Designing a minibinder against a DUF2141 protein

The target is a bacterial DUF2141 domain-containing protein. Its site is a patch of hydrophobic and aromatic strand residues bordered by loops, some greasy and some charged.

Target sequence: MGGVSQVPVHTCPSEGKSIHVHVHGIRSASGTVKAVLYGPDPKSFLVKGEKADKEREPAQEGNMTLCVAAPEDGRYAVVVYHDENDNHKFDRNWIGLPTEGFGVSNNPSLFLAAPKFEESSFEVNGEVTNVDVDMKY

The starting design is a helical minibinder of 80 residues: DDPDLHFAFVMFPFYRALIDVFENGMSIKRGVDRLYKIAELNGVDAEEFFDVMERLLPMTKKQRKLFDELRREYRKRVAQ

This is the structural model for those sequences.
């Protein structure tokens, strides 16, 4: 067979409360890019174990789309991070290494403080939601 | 399985301040002011950040001197 290998086309669900997370500025194809969805309760934001959904995909340089699903209508925030070493530790062991990147929906300022839910959030109203996230390294 | 994203987001502005001191001409005094403000706004102490960086960040001799001075001056600020 002299055919071309078929590369699967990654598509997000086009119905339900699907959130299409369009990630920009991915600096390398090393490792994994992961999206974590929080909400609709603002108190869940960035709290370990309180995510509403998550997805991960092998990294692609530049742009990627990841898919998460909201369990109900409401306001949500998404965090994206790039684990370039596949160590699953965007935490104490990585701080200071140039290989970890992250981004937040609505692109709030991260200059002096962890992002707040209000500044990061977007509305989900029973339709497909498209969100753009810029990675920062 | 979930990383500590809140911790990472709190450490990020501290790390940027350190890099500004190392590479972008920020003075030790301005660095301390920045670290103190970051600590206040996030309800944390920069000492944990310093511990993590000292353990994990490779530093040149010049960077190590700046790091140690920054940490000393930060501690003075906190003690006031």
């Amino acid at each position: 067979m002299g055919g071309v290998s078929q590369v699967p086309v990654h598509t997000c669900p086009s119905e339900g409360k699907s959130i299409h997370v369009h990630v920009h500025g991915i600096r390398s194809a090393s490792g994994t890019v992961k999206a974590v969805l929080y909400g609709p309760d603002p108190k869940s934001f960035l709290v370990k174990g309180e995510k509403a959904d998550k997805e991960r995909e092998p990294a692609q340089e530049g742009n990627m789309t990841l898919c998460v699903a909201a369990p109900e209508d409401g306001r949500y925030a998404v965090v994206v991070y790039h684990d370039e070493n596949d160590n699953h530790k965007f935490d104490r062991n990585w701080i200071g290494l140039p290989t970890e990147g992250f981004g937040v929906s609505n692109n709030p300022s991260l200059f002096l403080a962890a992002p707040k839910f209000e500044e990061s959030s977007f509305e989900v109203n029973g339709e497909v939601t498209n969100v753009d996230v810029d990675m920062k390294y | 399985d979930d990383p500590d994203l809140h911790f990472a987001f709190v450490m990020f502005p501290f790390y940027r301040a350190l890099i500004d001191v190392f590479e972008n001409g920020m003075s030790i005094k301005r660095g301390v002011d920045r670290l103190y403000k970051i600590a206040e706004l996030n309800g944390v102490d920069a000492e944990e950040f310093f511990d993590v960086m000292e353990r994990l960040l490779p530093m040149t001799k010049k960077q190590r001197k700046l790091f140690d001075e920054l940490r000393r001056e930060y501690r003075k600020r906190v003690a006031q």

The binder's first helix lies against target Y38, V79, Y81 and F102. Its second meets the target loop around L112, and its third reaches target R92 and N93. All structures and effects on binding here are a prediction model's best guesses, not measured results.

Trial 1 makes A8M/F12H/P13N in the first helix. Binder A8 touches target F90, F12 grazes target L110 and Y137, and P13 rests on target L112. As a result of these changes, predicted affinity increases. M8 reaches target W94 and F102, H12 meets target F102, and N13 hydrogen bonds to the backbone of target L110 and L112. Better filling and new hydrogen bonds are plausible reasons, though no change is tested alone. All three carry forward into the baseline, meaning the best design so far.

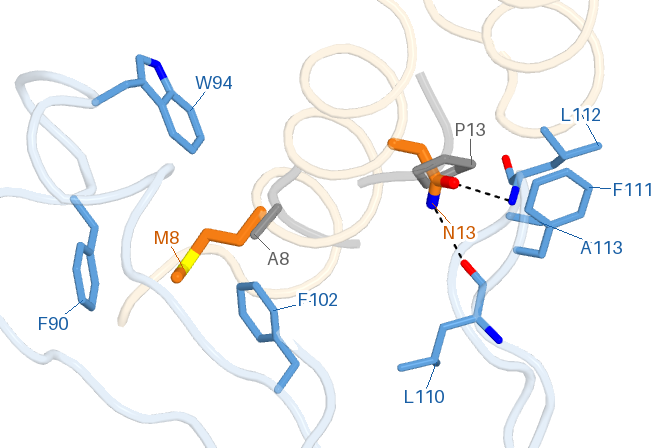
P13N and A8M near target F90, W94, F102, L110 and L112, with old side chains gray, new ones orange and target residues blue. In every panel, a dashed line is a polar contact in that particular model; the text follows the consensus of the predictions, so the two can differ.

Trial 2 makes M11I/H12N/N42Y. Binder M11 brushes target W94 and L97, and H12 contacts target F102. N42, in the second helix, touches target A113 and hydrogen bonds to the backbone of target L112 and A114. Per the model, binding moves sharply downward from the baseline. The variant cannot be placed reliably, so there are no new contacts to read. Bulky tyrosine may be unable to replace the asparagine's hydrogen bonds, but the other changes could also matter.

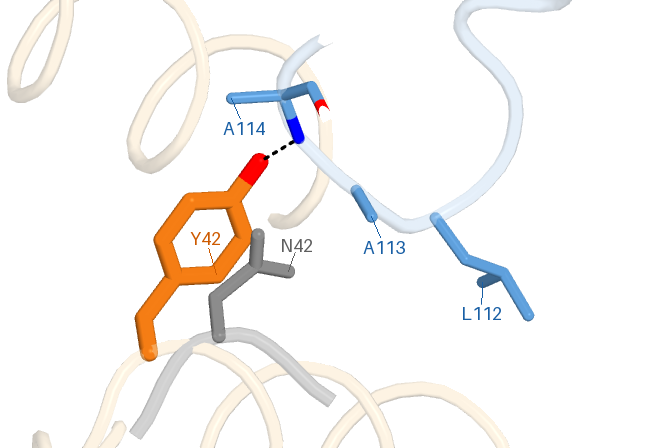
N42Y beside target L112, A113 and A114.

Trial 3 makes F9A/R34K. Binder F9, in the first helix, sits in a pocket of target L46, V79, F102, V104, L110, A114 and P115, while R34, in the second, touches target L112. The pair yields a binder predicted to grip far less firmly. K34 keeps its contact, but A9 reaches only target F102 and A114, and the binder shifts. The emptied pocket is the likely cost, which new hydrogen bonds from H12 to the target backbone apparently cannot repay.

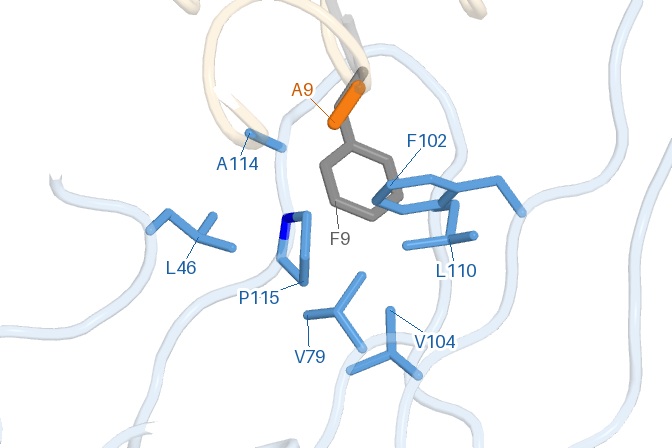
F9A among target L46, V79, F102, V104 and A114.

Trial 4 makes D2Y/F9T/N13I. Binder D2, in the N-terminal loop, forms a salt bridge with target K51 and a hydrogen bond to the backbone of target G49. F9 fills its pocket, and N13 bonds to the target's L112 loop. Predicted affinity shows a decline from the baseline. In a shifted pose, Y2 lies against target K51 and K54, T9 touches only target F102, A114 and P115, and I13 meets the loop without hydrogen bonds. Lost polar contacts and poorer filling probably both contribute.

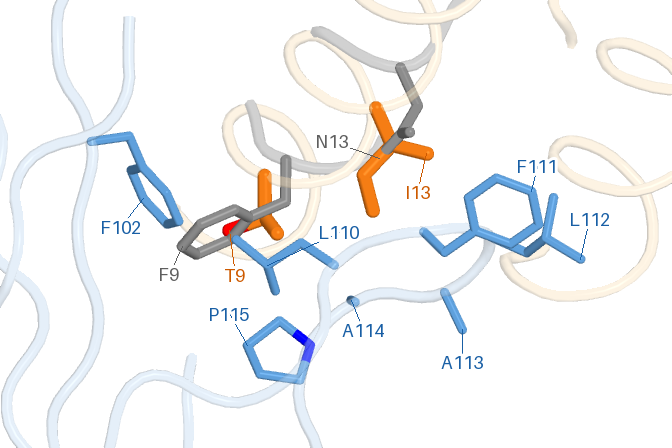
F9T and N13I near target F102, L110, L112 and A114.

Trial 5 makes F9L/Y15L, replacing the binder's pocket residue and a first-helix tyrosine that rests on target L97 and P98. The modelled hold is neither appreciably tighter nor looser, so the baseline stays. L9 touches target L46 and F102, L15 keeps target P98, and binder R16 gains a hydrogen bond to the backbone of target Y137. Leucine may supply enough hydrophobic bulk, or the new bond may offset a loss.

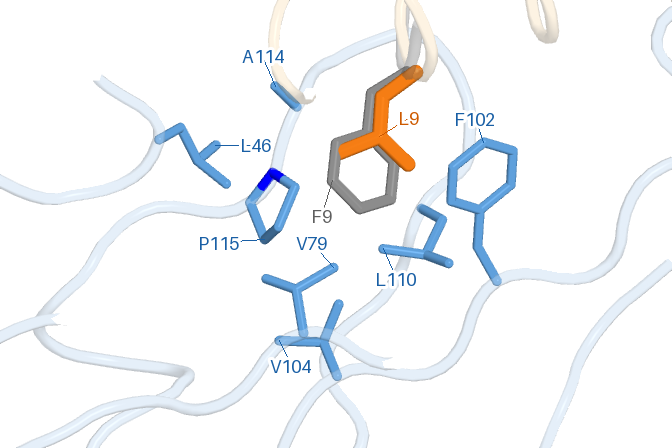
F9L among target L46, V79, F102 and V104.

Trial 6 makes D2T/L41W. Binder D2 engages target G49 and K51, and L41, in the second helix, leans on target L112. The predicted effect on binding is detrimental. T2 touches target V36 and K51 without the salt bridge or hydrogen bond, and W41 finds no partner beyond target L112. Either the lost polar contacts or an awkward fit of tryptophan could be responsible.

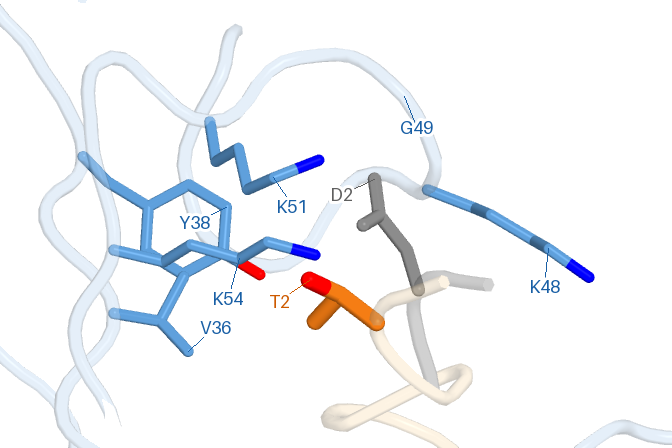
D2T near target V36, G49 and K51.

Trial 7 makes F9Y/Y15F, where binder F9 occupies the hydrophobic pocket and Y15 covers target L97 and P98. As a result, computed affinity decreases steeply. Y9 leaves target L46, V79, F102 and V104 and hydrogen bonds to the backbone of target L110 and A113. Binder N13 loses its own bond to target L110, and F15 keeps only target P98. The added hydroxyl probably suits the greasy pocket poorly and draws the ring toward polar partners.

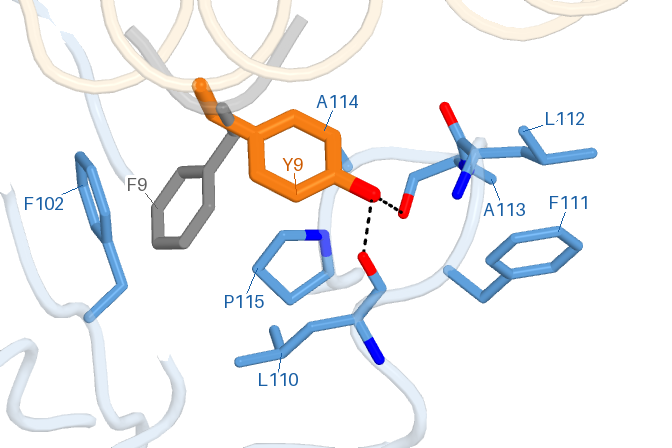
F9Y beside target F102, L110, A113 and P115.

Trial 8 makes L5M/R34W. Binder L5, early in the first helix, nestles among target V36, Y38, V79 and Y81, and R34 touches target L112. Per the model, binding moves far below the baseline. M5 trades target V36 and Y38 for target L46 and F102, while W34 contacts target F111 and L112. Branched leucine may fit the strands better than flexible methionine, although the tryptophan could share the blame.

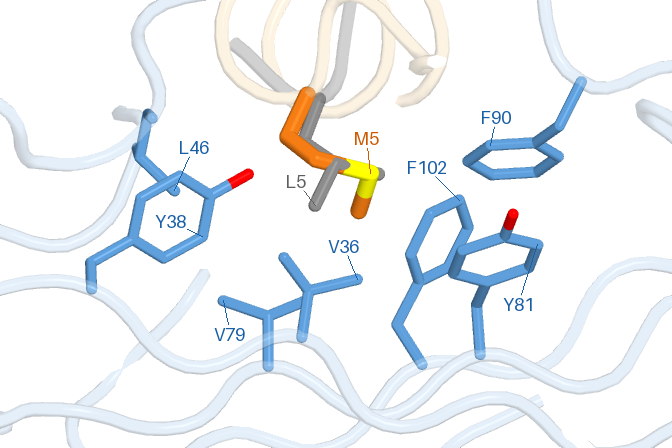
L5M among target V36, Y38, L46, Y81 and F102.

Trial 9 makes L5E/N13Q/Y15H. Binder L5 sits on the target's strands, N13 bonds to target L110 and L112, and Y15 covers target L97 and P98. This yields a binder expected to grip much less firmly. E5 hydrogen bonds to target Y38 and pairs with target K51, but the binder shifts and F9 loses target L46, V79 and V104. Q13 bonds only to target L112, and H15 keeps only target P98. Placing a charge on a hydrophobic surface likely costs more than its new bonds return.

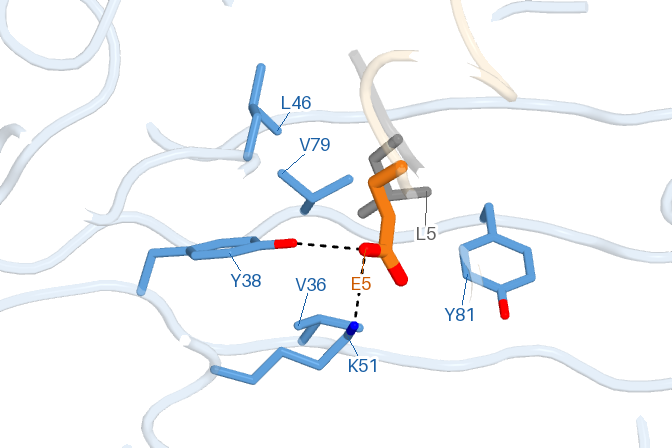
L5E near target Y38, K51, V79 and Y81.

Trial 10 makes D2S/Y15L, where binder D2 engages target G49 and K51 and Y15 lies on target L97 and P98. Predicted affinity shows no real departure from the baseline, and neither change is kept. S2 hydrogen bonds to target K51, and L15 touches target L97. The salt bridge seems dispensable here, perhaps because a hydrogen bond replaces it, and position 15 again manages without a ring.

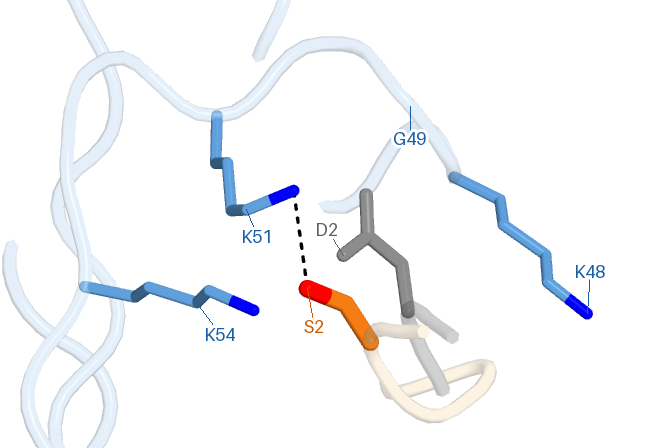
D2S beside target K48, G49, K51 and K54.

Trial 11 makes H6F/K29S. Binder H6, in the first helix, touches target L46, while K29, in the second, has no consistent target contact. The modelled hold on the target is tighter, and both changes join the baseline. F6 reaches target A114, and S29 stays off the interface. A more hydrophobic ring at the pocket's rim is a reasonable explanation, though an indirect effect of K29S cannot be excluded.

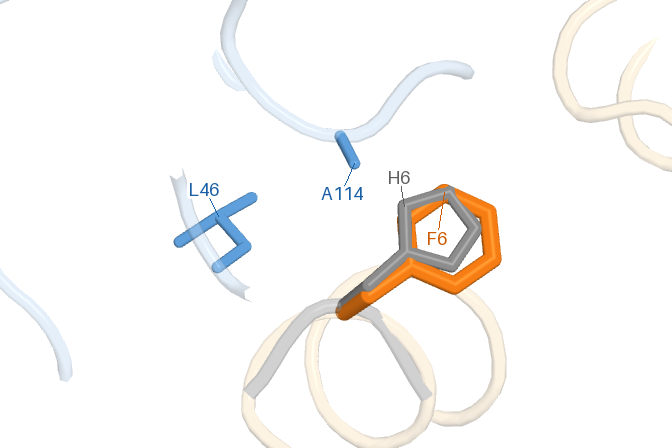
H6F with target L46 and A114.

Trial 12 makes D2E/L56A/V78A. Binder D2 pairs with target K51, L56 in the third helix touches target N93, and V78 in the fourth has no lasting target contact. The predicted effect on binding is roughly neutral, so the baseline stands. The pose shifts, with E2 keeping the salt bridge and adding hydrogen bonds to target K48 and G49, and A56 touching target I95. Gains and losses may cancel, or each change may matter little.

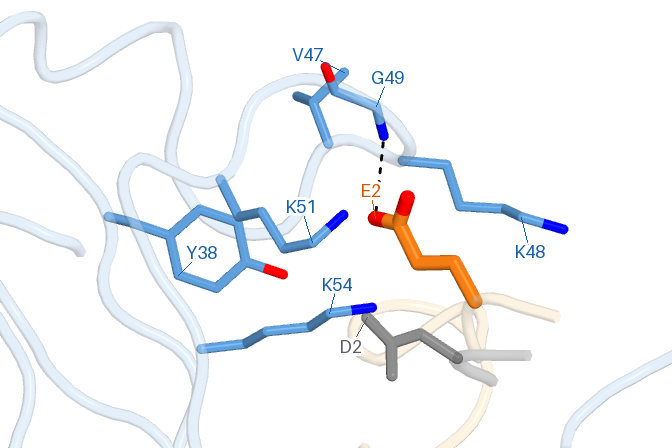
D2E near target Y38, K48, G49 and K51.

Trial 13 makes D1W/I38Q/L41S. Binder D1, at the chain's tip, skims target K34 and R56, while I38 and L41 in the second helix both press on target L112. As a result, predicted affinity decreases greatly, and the model finds no convincing placement. Polar side chains probably make a poor cradle for that leucine, although the tryptophan's part is unknown.

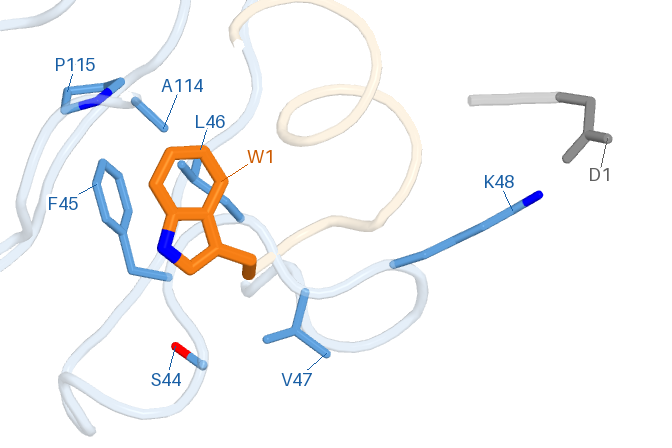
D1W laid onto the earlier design's pose, near target F45, L46, V47 and P115.

Trial 14 makes D2E/F9L/N42E. Binder D2 pairs with target K51, F9 fills the pocket, and N42 bonds to the backbone of target L112 and A114. Per the model, binding moves steeply downward. E2 again adds target K48 and G49, L9 touches only target L46 and F102, and E42 loses the bond to target L112. D2E and F9L each appear in an earlier neutral trial, so N42E is the main suspect. Asparagine can donate a hydrogen bond to a backbone carbonyl, which charged glutamate cannot.

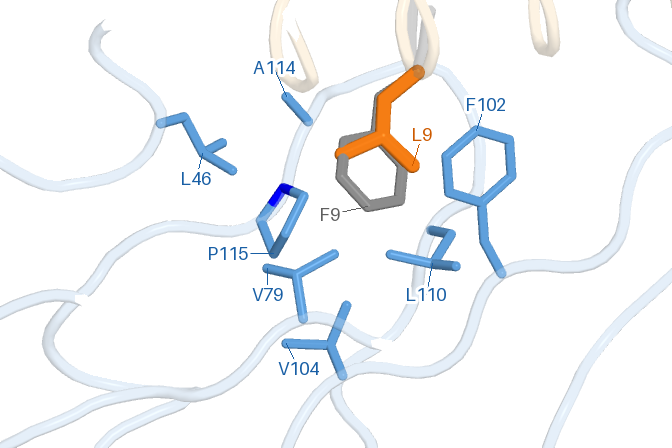
F9L with target L46, F102, L110 and P115.

Trial 15 makes D2E/F49Y. Binder D2 forms its salt bridge with target K51, and F49, in the third helix, makes no regular target contact. The pair yields a binder predicted to grip more firmly, and it becomes the baseline. E2 keeps the bridge, touches target K48 and bonds to the backbone of target G49, while Y49 remains off the interface. Glutamate's reach may help, but earlier variants carrying it show no gain, and the contacts do not explain what F49Y contributes.

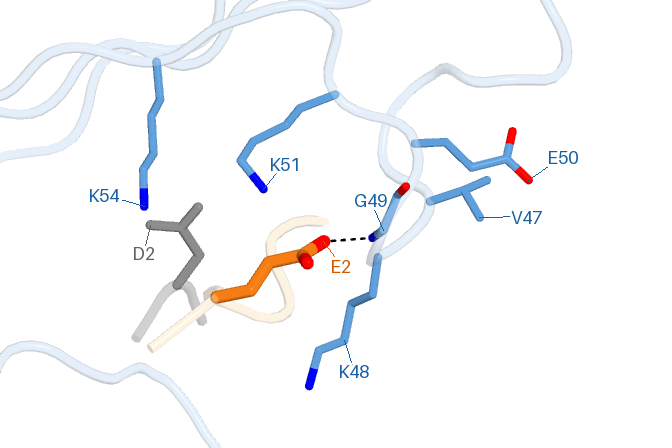
D2E beside target K48, G49, E50 and K51.

Trial 16 makes Y15W/N42E/L56F. Binder Y15 covers target L97 and P98, N42 bonds to target L112 and A114, and L56 now lies against target N93, W94 and I95. Predicted affinity shows a large decline from the baseline. W15 loses steady contact, F56 only grazes its target loop, E42 again lacks the bond to target L112, and binder L41 slips off that leucine. This adds to the suspicion about N42E, though the larger rings may also fit poorly.

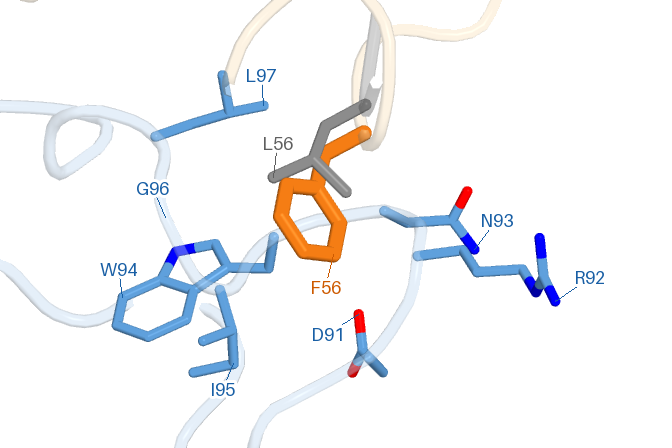
L56F near target R92, N93, W94 and I95.

The best design comes from trial 15 and carries D2E/H6F/A8M/F12H/P13N/K29S/F49Y. It is predicted to bind far better than the start, with a confidently modelled interface.

Final sequence: DEPDLFFMFVMHNFYRALIDVFENGMSISRGVDRLYKIAELNGVDAEEYFDVMERLLPMTKKQRKLFDELRREYRKRVAQ

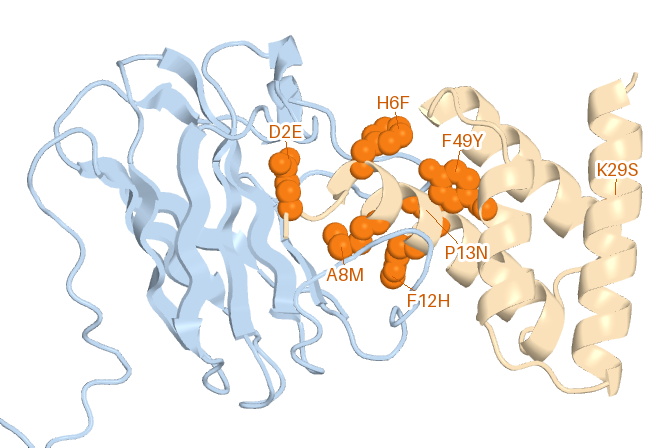
The whole final complex, with the target pale blue, the binder pale orange and side chains that differ from the start as orange spheres.

For this target, the predictions favor a hydrophobic face on the first helix: leucine at binder position 5 on the strands, phenylalanine at 9 in the pocket, and F6 and M8 alongside. Leucine can be tolerated at 9, but variants with alanine, threonine or tyrosine there, or methionine or glutamate at 5, all fare worse.

They also favor holding the target's L112 loop in two ways, with binder I38 and L41 against the leucine and asparagines at 13 and 42 bonding to the backbone. At the edge, position 2 does best with a side chain that can bond to target K51, while position 15 accepts tyrosine or leucine. Since every trial combines changes, these preferences are inferences. The predictions mainly argue against emptying the pocket, adding polar groups to the hydrophobic contacts and replacing the asparagines that hold the target's backbone.